Substitutions in a nanobody against a DUF1330 protein

The target is a DUF1330 domain-containing protein from Pseudomonadota.

Target sequence: MTAYVIFDVDIRDPKQYQEFISGVKPAVEAAGAKYLARGGAHKVYEGDWEPRRIVLLEFPSVAAWESFYNGATYQGLKSIRDACSSARLVSVEGLG

Starting nanobody, numbered sequentially along the chain: DVQLVESGGGLVQAGGSLRLSCAASGFTGSALFMYWGRQAPGKGREWVSGILTGSGTIAYASSVKGRFTISRDNAKNTLYLQMNNLKPEDTALYYCARLDSSRGPSEYWGQGTQVTVSS

Computed backbone of the complex, before any changes:
Amino acid sequence: MTAYVIFDVDIRDPKQYQEFISGVKPAVEAAGAKYLARGGAHKVYEGDWEPRRIVLLEFPSVAAWESFYNGATYQGLKSIRDACSSARLVSVEGLG
Amino acid sequence: DVQLVESGGGLVQAGGSLRLSCAASGFTGSALFMYWGRQAPGKGREWVSGILTGSGTIAYASSVKGRFTISRDNAKNTLYLQMNNLKPEDTALYYCARLDSSRGPSEYWGQGTQVTVSS
Repeated sequence: MTAYVIFDVDIRDPKQYQEFISGVKPAVEAAGAKYLARGGAHKVYEGDWEPRRIVLLEFPSVAAWESFYNGATYQGLKSIRDACSSARLVSVEGLG
Repeated sequence: DVQLVESGGGLVQAGGSLRLSCAASGFTGSALFMYWGRQAPGKGREWVSGILTGSGTIAYASSVKGRFTISRDNAKNTLYLQMNNLKPEDTALYYCARLDSSRGPSEYWGQGTQVTVSS
């Protein structure tokens, strides 16, 4: 089943975050994933959630996402991201 | 053909030092991210240290920070890992990896070089 991963990223250092993007975008694409939304305009309609930068990824499966997430490439890039931002993320299994 | 070849591994006593090298050949484009990983017997792969090559931003795993230093020599197409104050827990097959964009985003890994740290 297709998996979706939702990121909510609070960027503290925009210049350093751009450097992280230069590595993570190709890494995501090499893993066979697809960007569906990448920092686009957003609006809150209900609740007290205040997202900053929303990224939405599509993976072929939850297993493919978890393999990427736990892999050395992503963990290295995540270390760089965590130095310049805070992220909350969740995966969800899609319908097909 | 593209290739990553690690060298510099060996047997060393605890507290000792080794310098690993990873020579790259056949790549026509720029590396985007280069890193060292390691795999201890019976364990999964662990990220050790990496460089974002555009900016030169460097990061280390917490287990090696302060003891290991990553560097590169672009003229020689070589990535280095200076390992100081080695511990038995550092025993592993060390491999280098490269995320390259020359023919679309692809990851490449070397065969690795063995590091064994005796007490």

Every structure and outcome here is a computed prediction, and no binding has been measured.

What happens when the nanobody takes F33→L/Y35→F/P105→M, changing CDR1 and CDR3 together? Computed binding goes down sharply. In the starting design, F33 lies against the target's G76 and L77, Y35 rests on target A72 and T73 and hydrogen-bonds to the latter, and P105 meets target P26. The mutant has no reliable placement on the target. Losing the ring at 33 or the hydroxyl at 35 could matter, but the substitutions cannot be judged separately here.

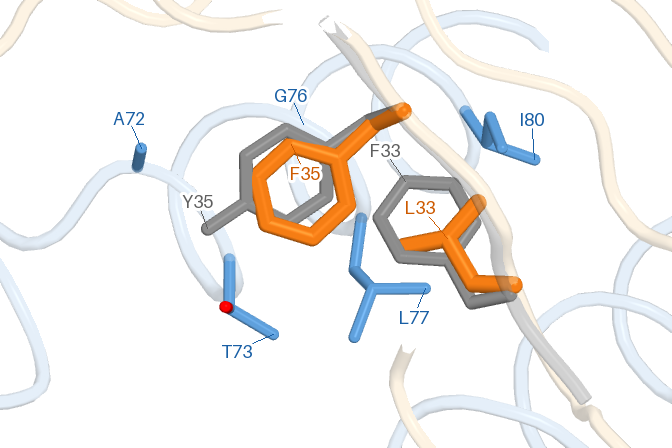
F33→L and Y35→F are overlaid on the earlier pose near target A72, T73, G76 and L77, with old side chains gray, new ones orange and target residues blue. Each close-up shows one of several predicted models, with close polar atoms joined by dashes; the description keeps to bonds found in a majority of the models.

How does Y35→A/S55→A/S106→M, with a substitution in each CDR, compare with the start? It comes out behind in the prediction. Alanine at 35 only grazes target A72 and gives up T73, while alanine at 55 stays against target E19 without the hydrogen bond. Methionine at 106, like serine, hardly reaches target A30. The lost ring and hydrogen bonds are plausible causes, though none is isolated.

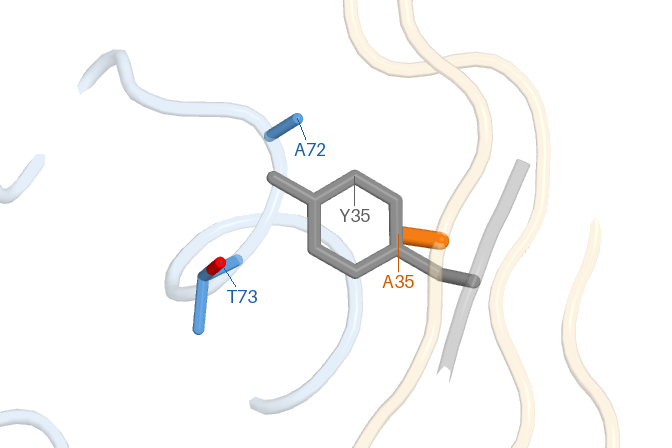
Y35→A is shown beside target A72 and T73.

What does L32→P do in CDR1? It is predicted to be advantageous. Proline keeps leucine's contact with target P26, and the nanobody's P105 gains one with target E29. Because proline restricts the backbone, it may hold the loop in a shape that suits this helix of the target. The mutant becomes the best design so far, and P32 is carried forward.

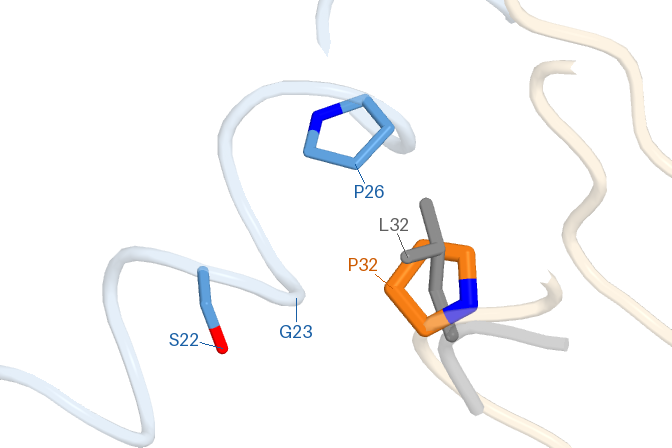
L32→P is shown with target S22, G23 and P26.

What follows from F33→V, next door in CDR1? The prediction puts it far behind the best design so far. Phenylalanine covers target G76 and L77, whereas the valine mutant finds no convincing pose. A glycine leaves a hollow on a helix surface that a flat ring can cover, and valine is probably too short to do so.

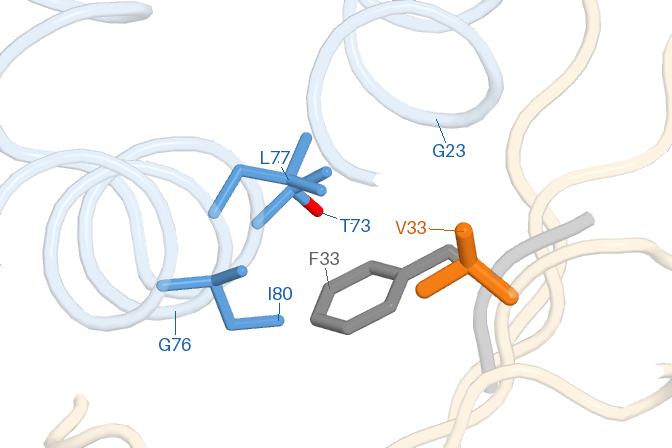
F33→V is overlaid on the earlier pose near target G76, L77 and I80.

How does CDR2 respond to L52→K? The substitution is predicted to be severely damaging. Leucine sits against target E19 and I80, and with lysine the complex is no longer modelled with confidence. Lysine might seem a natural partner for the glutamate, but a branched, nonpolar side chain likely fits better beside the isoleucine.

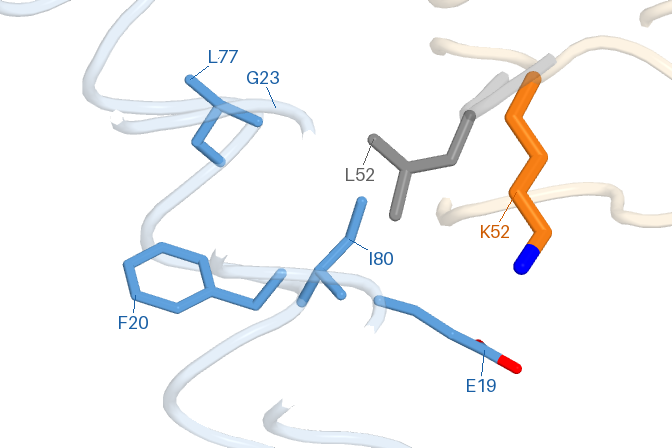
L52→K is overlaid on the earlier pose near target E19, F20 and I80.

And S106→D, in CDR3? Computed binding drops a long way. Both serine and aspartate merely brush target A30. Elsewhere, the nanobody's Y35 loses its hydrogen bond to the backbone of target T73, although P32 gains contact with target G23 and F33 with target I80. The local contact does not explain the result; the added charge may disturb the interface indirectly.

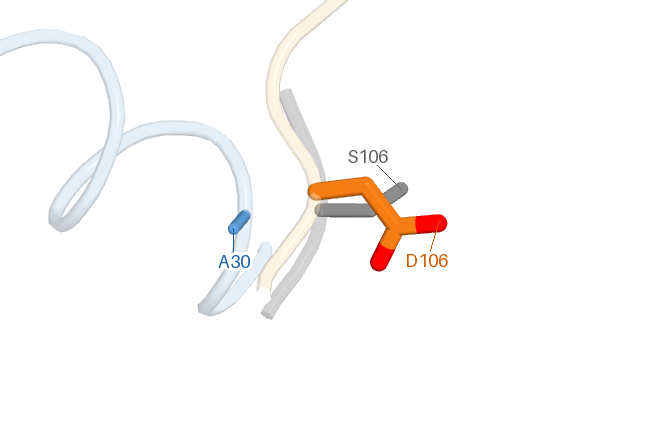
S106→D is shown beside target A30.

What comes of P32→M/F33→I/L52→S, across CDR1 and CDR2? This mutant comes out far behind in the prediction. The old residues touch target P26, G76, L77, E19 and I80, and their replacements yield no dependable pose. Loop stiffness, an aromatic ring and nonpolar bulk are all plausible losses, so no single substitution takes the blame.

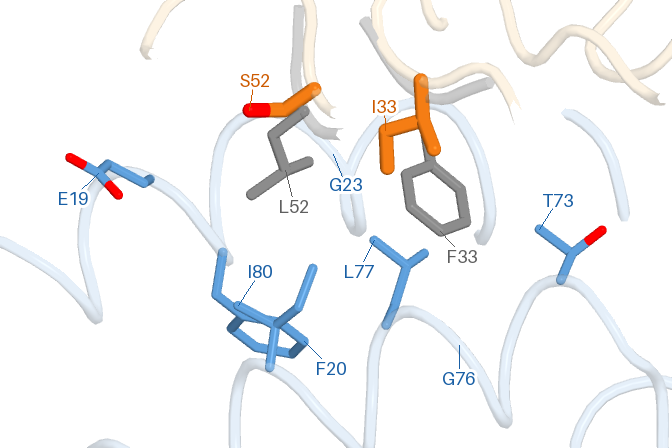
F33→I and L52→S are overlaid on the earlier pose near target E19, G76, L77 and I80.

Where does F33→S in CDR1 leave the design? It is predicted to be very damaging. The ring that covers target G76 and L77 is gone, and the nanobody's placement becomes uncertain. Polar serine fares like nonpolar valine, which suggests that the missing ring matters more than the polarity of a small replacement.

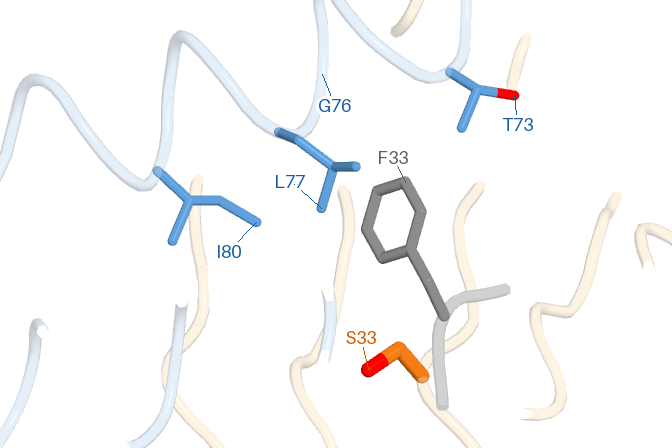
F33→S is shown with target T73, G76, L77 and I80.

What about A59→H in CDR2? Computed binding goes down. Histidine lies against target I80 just as alanine does, and the nanobody's F33 now reaches that residue too. These contacts do not account for the decline, though a larger, more polar side chain may be awkward beside the isoleucine.

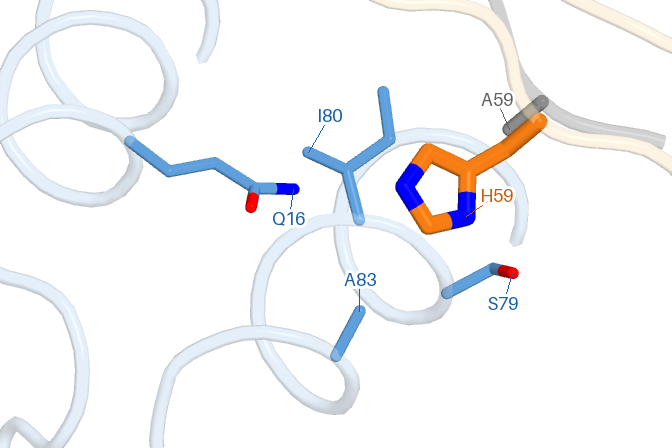
A59→H is shown with target S79, I80 and A83.

What is the effect of F33→Y in CDR1? The mutant comes out ahead in the prediction. Tyrosine stays against target L77 but loses phenylalanine's contact with target G76, so the contacts alone do not explain the gain. One inference is that it preserves the six-membered ring while offering a polar tip to its surroundings. Y33 joins P32 in the best design so far.

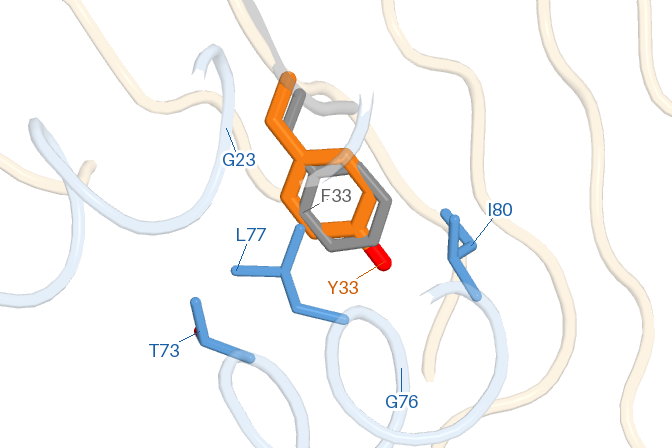
F33→Y is shown with target T73, G76 and L77.

What if E107→R reverses a charge in CDR3? This is predicted to be damaging. Glutamate both nestles against target T73 and hydrogen-bonds to it, while arginine retains only a hydrogen bond. The close fit may therefore matter alongside the bond, although an effect of charge cannot be excluded.

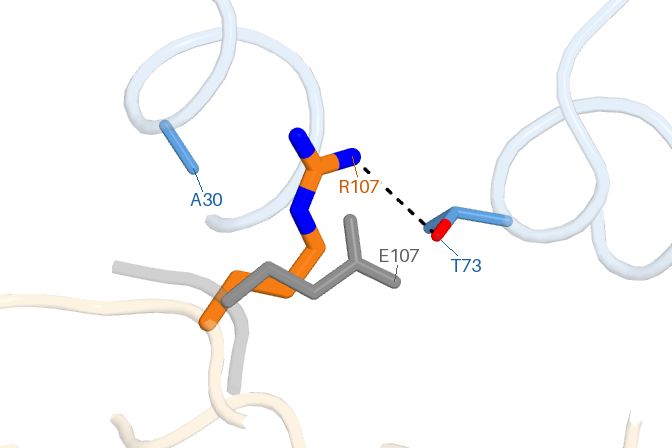
E107→R is shown with target A30 and T73.

And if E107→D shortens that side chain instead? Computed binding falls steeply. Aspartate only skims target A30 and T73, without glutamate's hydrogen bond, and a new contact between the nanobody's L99 and target P26 does not compensate. Since the charge is unchanged, reach is the likely issue.

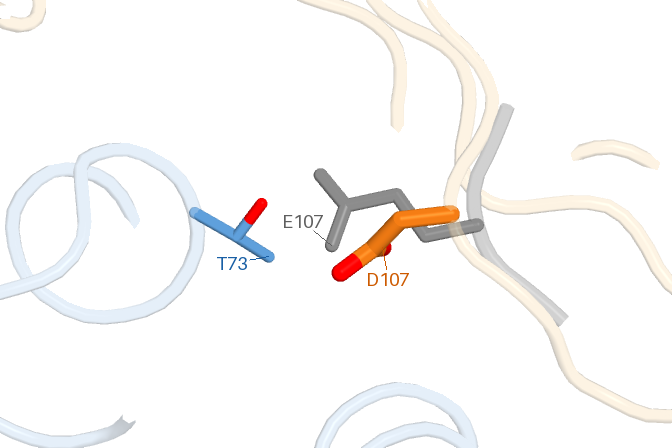
E107→D is shown beside target T73.

How does Y33→H in CDR1 fare? In the prediction it trails the best design so far by a wide margin. Tyrosine leans on target L77, but histidine gives no trustworthy pose. Being aromatic is apparently insufficient, and histidine's ring may be too small and polar for this patch.

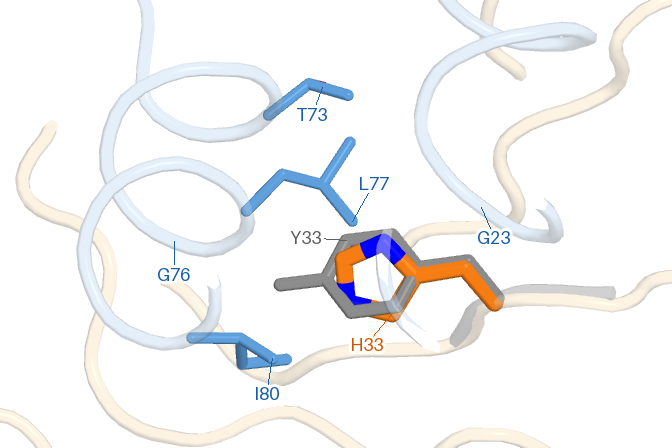
Y33→H is overlaid on the earlier pose near target T73, G76 and L77.

What do P32→S/A59→L/S106→T, spread over all three CDRs, do together? They are predicted to be strongly damaging. Beforehand, P32 meets target P26, A59 meets target I80, and S106 lies just within reach of target A30. Afterwards, the pose is too uncertain to assign contacts. A looser CDR1 or crowding at 59 could contribute, but neither is tested alone.

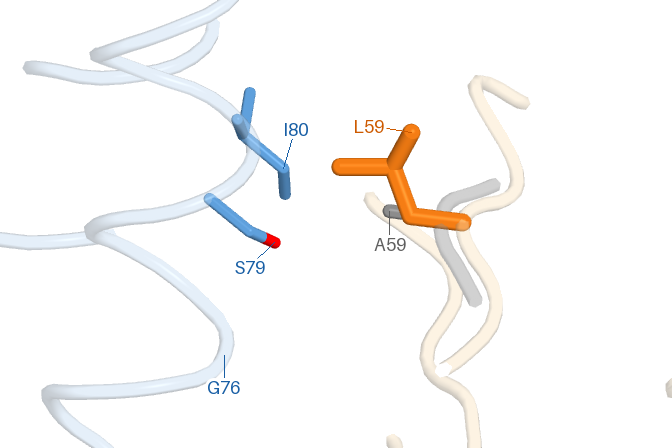
A59→L is shown with target G76, S79 and I80.

What happens with P32→W in CDR1? It comes out behind in the prediction. Where proline touches target P26, tryptophan spreads over target F20, G23, V24 and L77 and hydrogen-bonds to the backbone of target E19. The nanobody shifts, bringing its Y33 onto target G76 and I80 and its W47 onto target Q75. In CDR2, however, S55 loses its packing against target E19, T57 its hydrogen bond to that residue, and A59 its contact with target I80. The large ring seems to gain its own contacts at CDR2's expense.

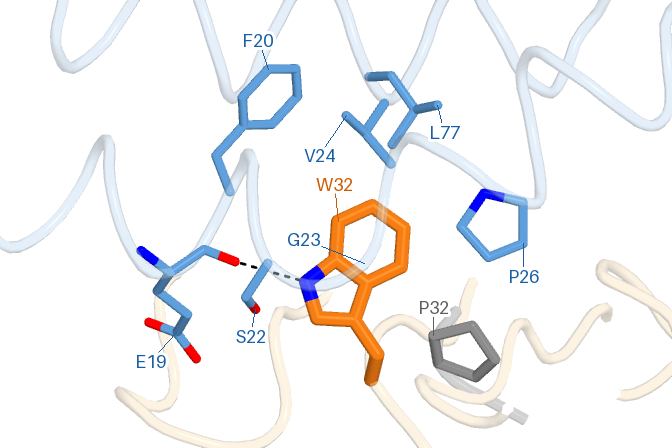
P32→W is shown with target E19, F20, G23, V24, P26 and L77.

What about tryptophan one position along, as Y33→W? Computed binding declines. Tryptophan keeps tyrosine's contact with target L77 and adds target G76 and I80, while the nanobody's L99 picks up target P26. The broader contact does not explain the setback. A large ring seems able to preserve the pose, but this one may fit less comfortably than tyrosine.

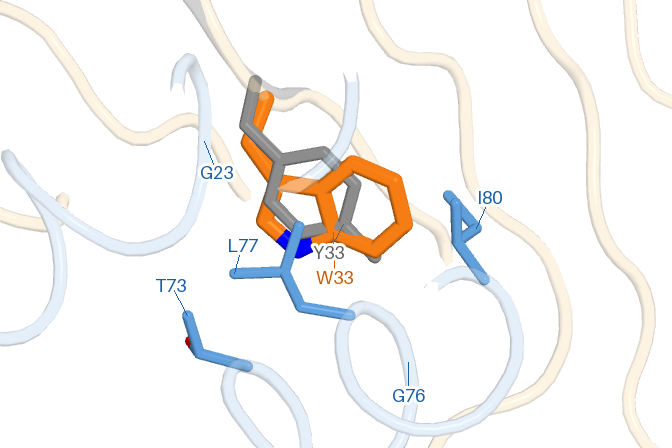
Y33→W is shown with target G76, L77 and I80.

What does L52→A do in CDR2? The predicted damage is large. Leucine spans target E19 and I80, and with alanine no settled pose emerges. Alanine is nonpolar but short, and lysine is long but charged, so together they suggest that this position needs both bulk and nonpolar character.

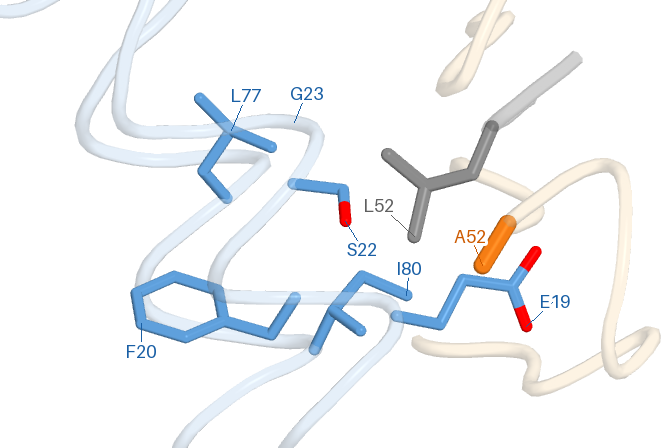
L52→A is shown with target E19, F20, L77 and I80.

How does G54→K/L99→I/P105→Y, in CDR2 and CDR3, compare? Computed binding goes up. Position 54 makes no consistent contact with the target as either glycine or lysine. At 99, leucine touches target A27, whereas isoleucine also reaches target P26, A30 and T73. At 105, tyrosine keeps proline's contact with target E29 and trades target A30 for P26. Closer CDR3 packing against the helices is a reasonable explanation, but the credit cannot be divided. All three substitutions are kept.

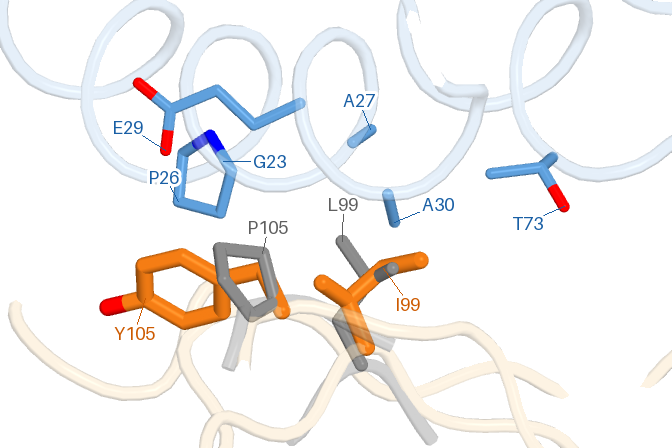
L99→I and P105→Y are shown with target P26, A27, E29, A30 and T73.

The best design overall carries L32→P/F33→Y/G54→K/L99→I/P105→Y. It comes out far ahead of the start in the prediction, with a confidently modelled interface.

Final sequence: DVQLVESGGGLVQAGGSLRLSCAASGFTGSAPYMYWGRQAPGKGREWVSGILTKSGTIAYASSVKGRFTISRDNAKNTLYLQMNNLKPEDTALYYCARIDSSRGYSEYWGQGTQVTVSS

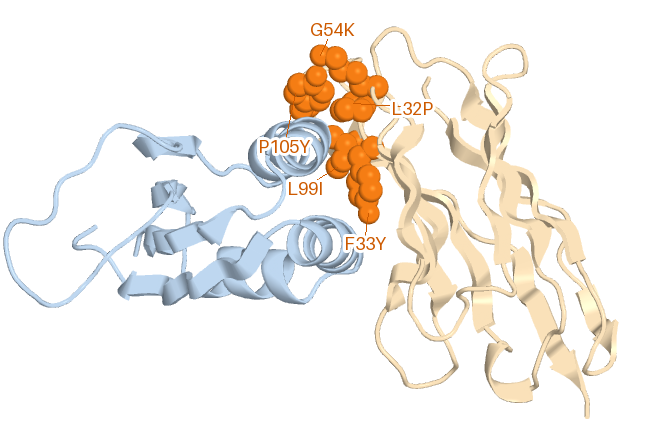
The whole final complex is shown with the target pale blue, the nanobody pale orange and the side chains that differ from the start as orange spheres.

What, then, does this target want from a binder? The predictions favor close packing on its helical surface, supported by hydrogen bonds to its E19 and T73. In CDR1, they favor proline at 32 against target P26 and tyrosine at 33 against target T73 and L77. Phenylalanine and tryptophan hold the pose at 33 but do less well. The nanobody's Y35 and E107 both pack against target T73 and hydrogen-bond to it, while framework W47, never varied, covers target A72, G76 and S79.

In CDR2, the predictions favor leucine at 52 between target E19 and I80 and a small alanine at 59, with S55 touching target E19 and T57 hydrogen-bonding to it. In CDR3, they favor isoleucine at 99 and tyrosine at 105 along the target's stretch from P26 to A30, though these are supported only as a set with the nanobody's K54.

The predictions argue against small residues or histidine at 33, lysine or alanine at 52, histidine at 59, aspartate at 106, and aspartate or arginine at 107. They also caution against bulk for its own sake, since tryptophan at 32 or 33 touches more of the target yet lowers computed binding.